Researcher: The target is a nucleoside phosphorylase domain-containing protein from the Terrabacteria group.

Target sequence: MSLELWCPLRLEAWAARRGAGTAGVVRTGMGPRRSAAFAGRPAGAGRPGAIVLGLAGAVTDSLEPGDVIVADTVHGPGPDRSAWGPMSEIVRVGLREAGISAVRGPIRSVARPVRGAGRRRLARDGSLVADMESWWLLGADPAPLAVVRVVSDAPAAELASLWLPLRVRRALAVISRIAATLHPREAPIQPDIRRGQQTAALGGIT

Starting minibinder: DDEVEKLWKLWIKLGFEFIEYVKKTQGKPLDPEMLDYFRRRIHYIQILLFDDDDDDDDDDDDDDDDDDD

Backbone model:
């Protein structure tokens, strides 16, 4: 089965590509609006299975940067969406065999960043981490087969935000390892030059 | 791409520089001017790395939030 990695953030996609190569890593867009638009795109026959791969903020103190969550229930603005299926267990086992421990648990997708005490309140529904995309991406047809999130930060004091580059460095290294582990079958390398890969746009002035 | 890598390297470099600054001042209050210097630069690059625009640049800093409270 062929797989795509759906990475909402530019930085997430960049890290995944370092681990898996460029083929099969798709940048889906940050936040609820871009995620919903991406999920609404028409699917061609034979679309690869999708795994959402990105960062998330911990909503409990029991998680540290670099910890990995494989989602089961995704809470959002509408009814809960399930992310857990046979591929989720395969992913969790495969990561464990590669030395990457992953926790199964609920996540919450929020429309805007939540910090401090507000972030801890998100744990009231059992969520382990918060992101801004997964609930909307699960609206795709077919839906992603799994949602994998890596903790980029935990609830912390405001001054701790200046340590973020180092915490994110650790989390992005884990994303690269996950992407490499998820069996980055190289799809046939066919040029897809329609979007941001136009050479004219990369002519050095833009 | 190359731009993401360049921004990433700069962001990490600033993070390490901040760590080294804090180590030098361990136990003493941080100089507010130095703290502001690091805050401005680290957060600016963070915005470029995390919240990059579509190629259309339609102000997708969007606060496209469900303000349900």
């Amino acid at each position: 089965m062929s797989l795509e990695l759906w990475c909402p953030l530019r930085l997430e996609a960049w890290a995944a590509r370092r681990g898996a190569g460029t083929a099969g890593v798709v940048r889906t867009g940050m936040g609820p609006r871009r995620s919903a638009a991406f999920a609404g795109r028409p699917a061609g026959a034979g679309r690869p299975g999708a795994i959402v791969l990105g960062l998330a903020g911990a909503v409990t103190d029991s998680l540290e940067p670099g910890d990995v969550i494989v989602a089961d229930t995704v809470h959002g603005p509408g009814p809960d969406r399930s992310a857990w299926g046979p591929m989720s267990e395969i992913v969790r086992v495969g990561l464990r065999e590669a030395g990457i421990s992953a926790v199964r648990g609920p996540i919450r997708s929020v429309a805007r960043p939540v910090r401090g005490a507000g972030r801890r309140r998100l744990a009231r529904d059992g969520s382990l981490v918060a992101d801004m995309e997964s609930w909307w991406l699960l609206g795709a047809d077919p839906a992603p087969l799994a949602v994998v999130r890596v903790v980029s930060d935990a609830p912390a004091a405001e001054l701790a935000s200046l340590w973020l580059p180092l915490r994110v460095r650790r989390a992005l290294a884990v994303i690269s390892r996950i992407a490499a582990t998820l069996h980055p079958r190289e799809a046939p390398i066919q040029p897809d030059i329609r979007r941001g890969q136009q050479t004219a746009a990369l002519g050095g002035i833009t | 791409d190359d731009e993401v890598e360049k921004l990433w390297k700069l962001w990490i470099k600033l993070g390490f520089e901040f760590i080294e600054y804090v180590k030098k001042t361990q136990g003493k209050p941080l100089d507010p001017e130095m703290l502001d210097y690091f805050r401005r630069r680290i957060h600016y690059i963070q915005i470029l790395l995390f919240d990059d625009d579509d190629d259309d640049d339609d102000d997708d800093d969007d606060d496209d939030d469900d303000d349900d409270d």

Modeller: All structures and outcomes here are computed predictions, not measurements.

Researcher: The first step is I12V/D65A. Binder I12, in helix 1, rests against target P165 and R169, while D65, in the acidic tail, touches target A111. What happens?

Modeller: The ranking is essentially unchanged, so the starting design remains the running best. V12 reaches only R169, A65 has no lasting partner, and binder L30 picks up target L159.

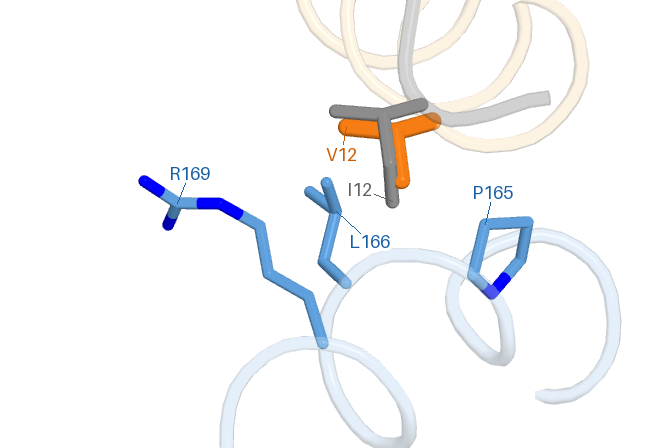
I12V beside target P165, L166 and R169, with the old side chain gray, the new one orange and target residues blue. These views use one predicted model apiece and draw its polar contacts as dashes; the description keeps to bonds found in a majority of the models.

Researcher: What about W8F? This helix 1 tryptophan lies against target L11, W14, V168, R169 and L172.

Modeller: Predicted binding is stronger, and this becomes the running best. F8 keeps all those partners except V168, and the binder repositions. The smaller ring may settle more easily into this largely hydrophobic patch.

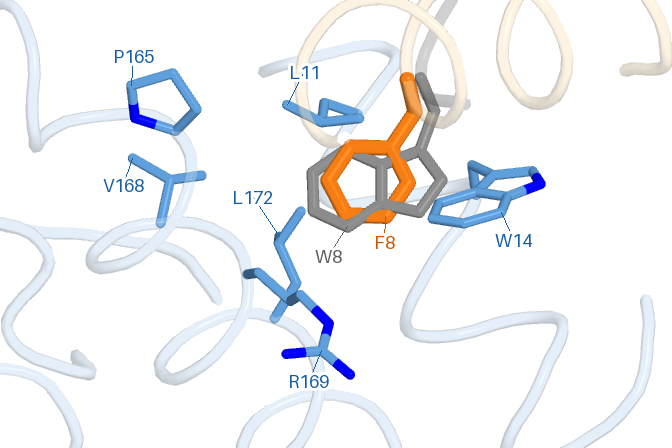
W8F among target L11, W14, P165, V168, R169 and L172.

Researcher: And F38L? F38, in helix 2, only grazes target L162.

Modeller: It ranks worse and is dropped. L38 grazes the same residue, although the pose moves. The contacts don't explain the loss.

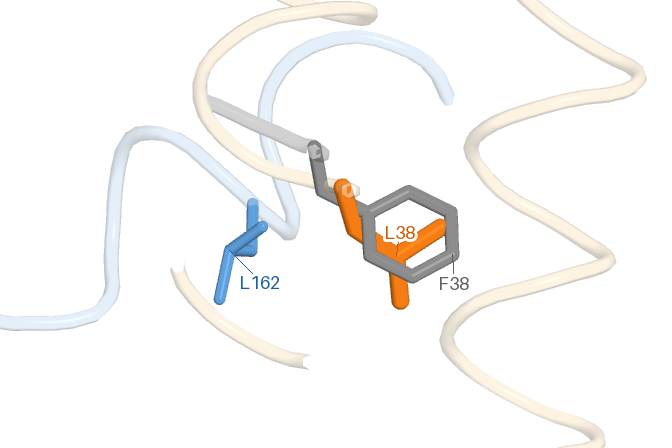
F38L near target L162.

Researcher: F38D/D51P changes that phenylalanine along with D51, also in helix 2, which brushes target R10.

Modeller: It ranks far worse and is discarded, with no reliable binding arrangement predicted. Aspartate puts a charge in place of a hydrophobic ring, and proline can disrupt a helix. Either could be responsible.

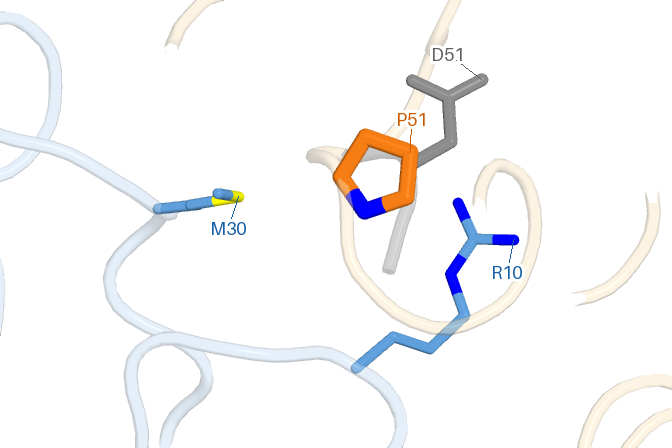
D51P near target R10 and M30.

Researcher: How does W11M fare? Binder W11, in helix 1, covers target L164, P165 and V168.

Modeller: It is predicted to destabilize the complex severely, leaving the binder's placement uncertain, so W11 stays. A flexible methionine probably cannot replace the broad, rigid ring on that nonpolar surface.

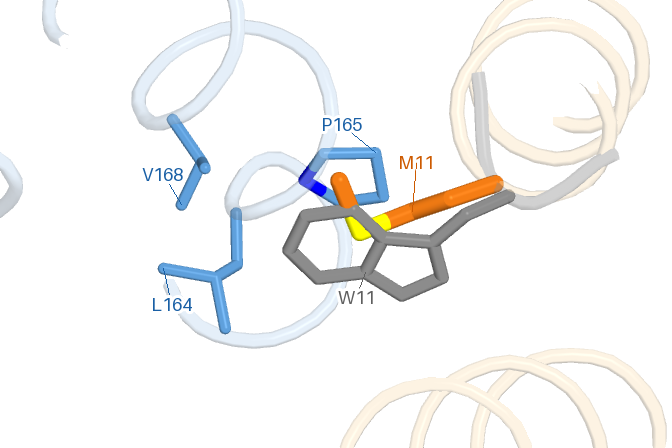
W11M with target L164, P165 and V168.

Researcher: Next is I19A/F50Y. I19, in helix 1, meets target W163 and L166. F50, in helix 2, meets target L9 and L11.

Modeller: Predicted binding is much stronger, giving a new running best. A19 retains only W163 and Y50 only L9. Binder L49 gains a backbone-to-backbone hydrogen bond with target L11, while binder D52 loses one to the backbone of target M30. Less bulk at 19 or a more polar ring at 50 may improve the seating, but their effects can't be separated.

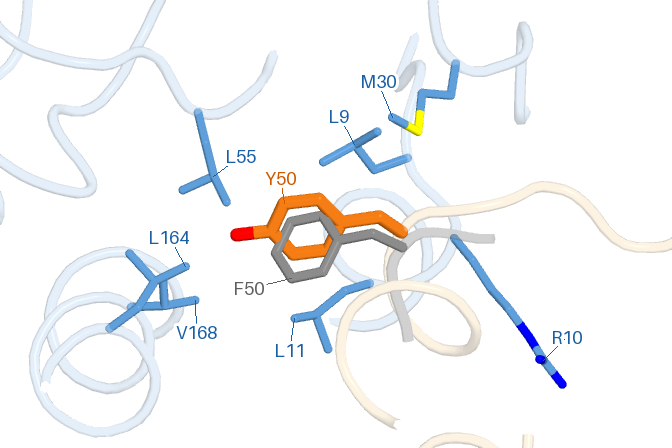
F50Y with target L9, R10, L11, M30, L55, L164 and V168.

Researcher: What of I12V/Q46H? I12 still contacts target P165 and R169, and Q46, in helix 2, skims target L164.

Modeller: It ranks better, and both substitutions join the running best. V12 keeps only R169, and H46 still skims L164. Binder F16 gains contact with R169, while the L49 hydrogen bond disappears. The earlier pair containing I12V was neutral, which hints at H46, but the background differs and neither is tested alone.

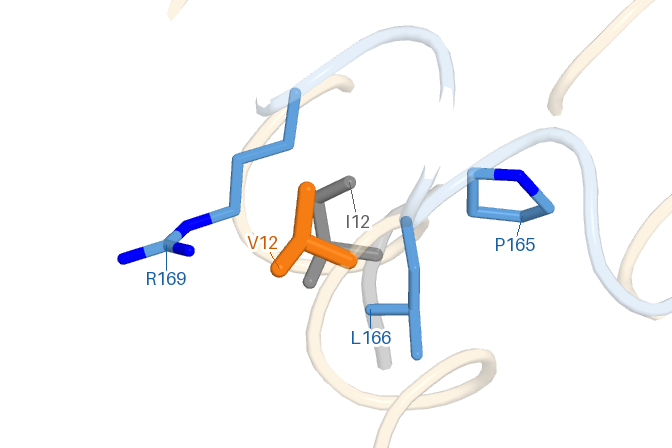
I12V beside target P165, L166 and R169.

Researcher: K13R/D58E alters a helix 1 residue and a tail residue, neither in sustained contact with the target.

Modeller: It ranks about level, so neither is kept. The pose changes, with R13 still unengaged and E58 just reaching target R112. Both substitutions preserve charge, which may be why they matter little.

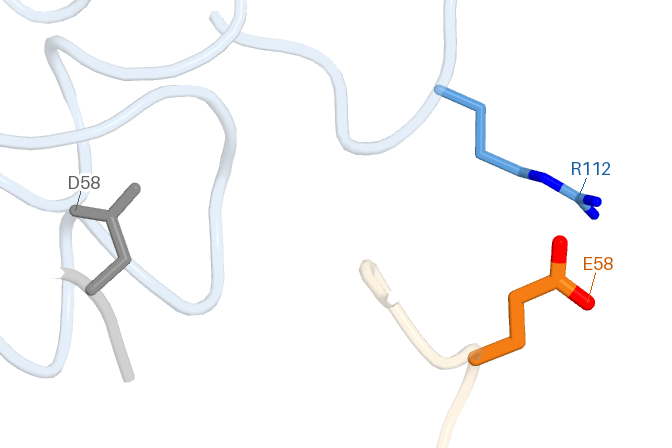
D58E near target R112, with the old binder superimposed on the new pose.

Researcher: And E3Y? E3, early in helix 1, lightly touches target R10.

Modeller: Predicted binding hardly changes, and E3 stays. Y3 touches R10 just as lightly, so the ring apparently finds little to pack against.

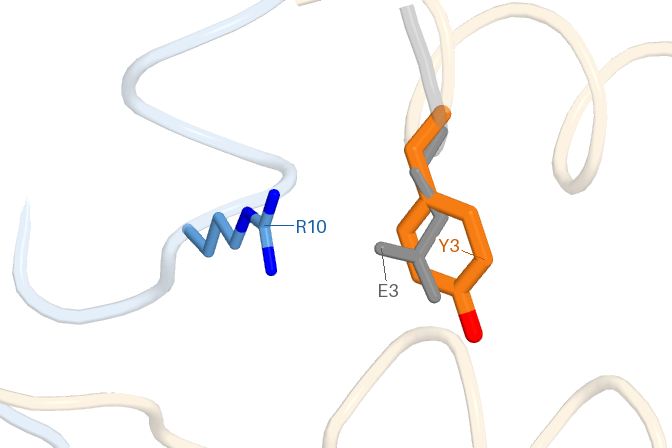
E3Y near target R10.

Researcher: Consider D1W/L35W. The binder's N-terminal D1 brushes target R10 and W14, and L35, in helix 2, leans on target L159.

Modeller: The pair ranks far worse and is set aside. Yet W1 lies against target A13, W14 and R17, and W35 against target E158, L159 and L162. The added bulk may be awkward to accommodate, or losing a negative charge near arginines may hurt. More contact need not mean a better fit.

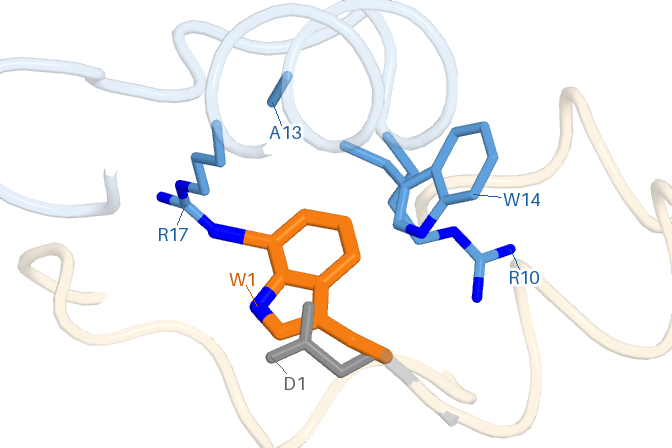
D1W with target R10, A13, W14 and R17.

Researcher: What does A19M/D52Y do? A19 touches target W163, and D52, just after helix 2, forms a salt bridge with target R27.

Modeller: The ranking holds steady, as does the running best. In an altered pose, M19 reaches W163 and L166, and Y52 lies on target M30. Binder D51 takes over the bridge to R27, possibly compensating for the lost aspartate.

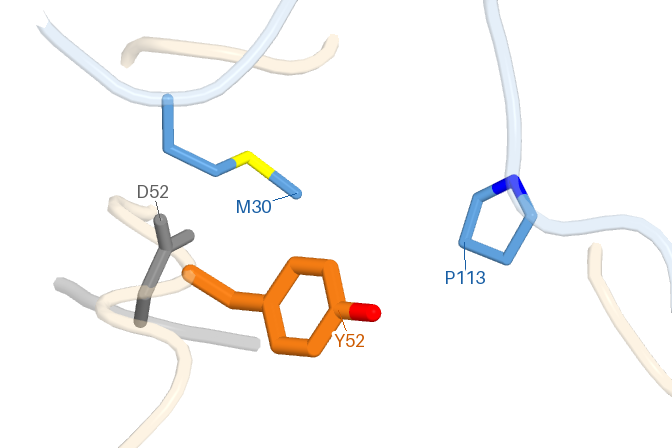
D52Y near target M30 and P113, with the old binder superimposed on the new pose.

Researcher: Then E3G/I42H. E3 has its faint contact with target R10, and I42, in helix 2, sits against target L162 and P165.

Modeller: Predicted binding is much weaker, so both are rejected. G3 loses its contact. H42 keeps both partners and adds target S161, hydrogen bonding to its backbone. Binder F38 now presses on L162, and binder R39 pairs with target E158. Despite these gains, polar histidine may suit the hydrophobic site poorly, or glycine may loosen helix 1.

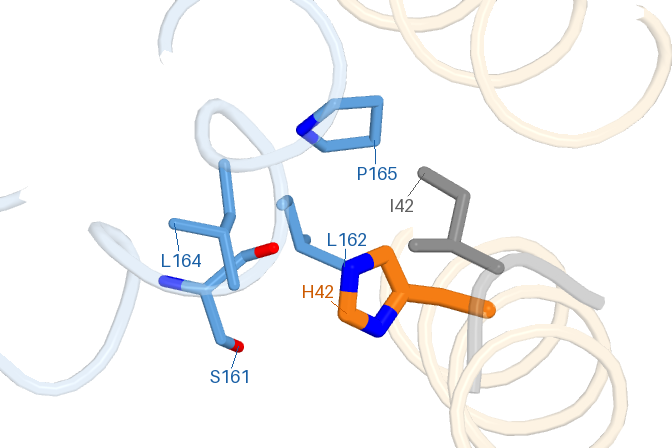
I42H with target S161, L162, L164 and P165.

Researcher: How about F16E? F16, in helix 1, lies along target L166 and R169.

Modeller: It ranks much the same and isn't carried forward. E16 forms a salt bridge with R169, which plausibly offsets the lost packing.

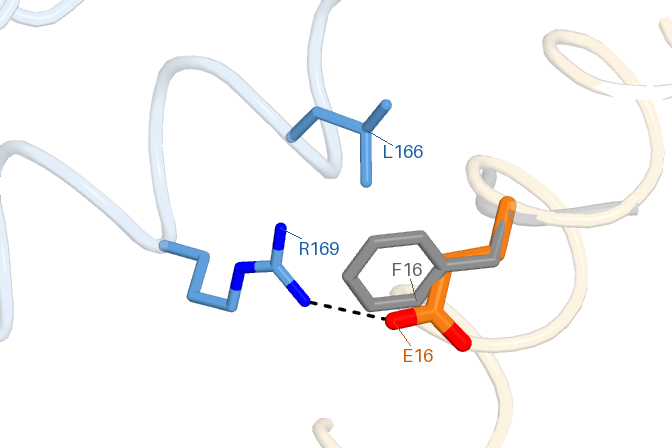
F16E beside target L166 and R169.

Researcher: F38L comes up again, now on the current running best, where F38 still grazes target L162.

Modeller: This time the ranking is comparable, and F38 stays. L38 also grazes L162. Binder F18 gains target L159 and binder L35 gains L162, while binder F16 loses target R169 and binder V22 loses target W163. The substitution's cost seems to depend on the surrounding design.

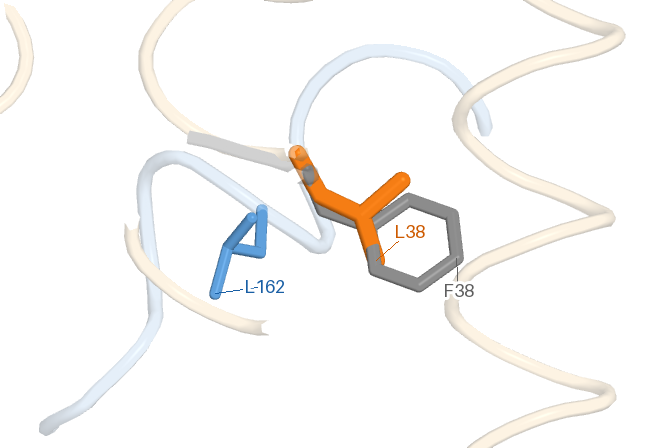
F38L near target L162.

Researcher: And F8M/F16Q? F8 contacts target L11, W14, R169 and L172, and F16 contacts target L166 and R169.

Modeller: Predicted binding is similar, so the running best stands. M8 keeps W14 and L172, Q16 only brushes its two partners, and binder Y50 gains target L11. Methionine may preserve enough hydrophobic packing at position 8.

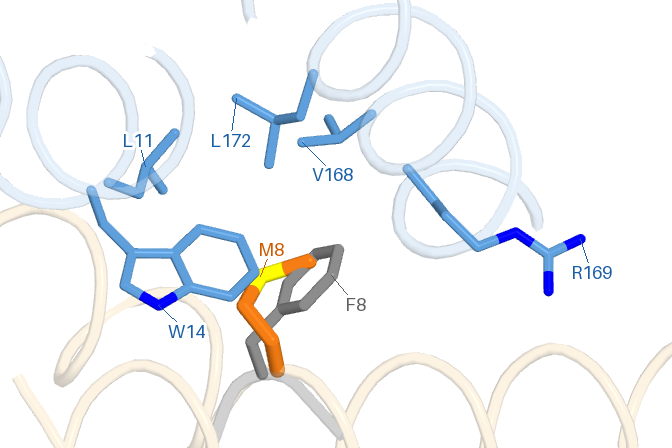
F8M among target L11, W14, V168, R169 and L172.

Researcher: Which design is best overall?

Modeller: The one carrying W8F/I12V/I19A/Q46H/F50Y. It ranks far better than the start, with a confidently predicted interface.

Final sequence: DDEVEKLFKLWVKLGFEFAEYVKKTQGKPLDPEMLDYFRRRIHYIHILLYDDDDDDDDDDDDDDDDDDD

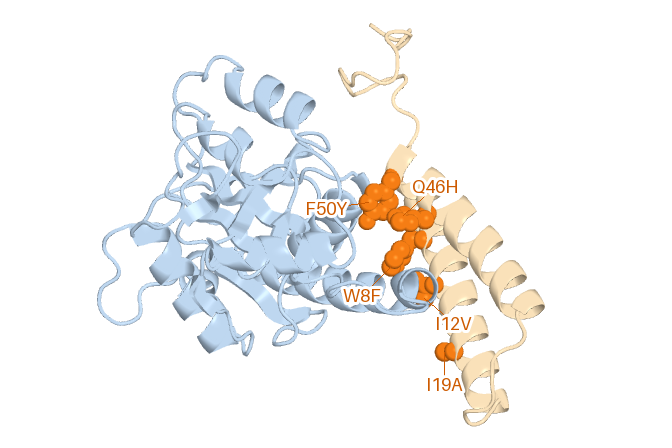
The whole final complex, with the target pale blue, the binder pale orange and side chains that differ from the start as orange spheres.

Researcher: What does this target want from a binder?

Modeller: The predictions favor hydrophobic coverage of its helical surface. Binder W11 supplies a broad ring over target L164, P165 and V168. Position 8 spans target L11, W14, R169 and L172, and does better with phenylalanine than tryptophan. Binder V4 and E5 also meet W14. Nonpolar F18, A19, V22, L35 and I42 on the binder cover the target's L159, L162, W163 and P165 patch, with binder R39 also against L162.

Beside target R169, position 12 can be a small valine, and position 16 accepts either a ring or an acid. Binder Y50 rests on target L9, though its benefit is seen only together with A19, as that of H46 is with V12. The acidic tail suits the target's arginines, with D52 bridging to R27, and D54 and D62 to R34.

The predictions argue against W11M and the pairs F38D/D51P, D1W/L35W and E3G/I42H, and show no advantage for F38L. They favor preserving the hydrophobic fit and intact helices over simply adding bulk or contacts.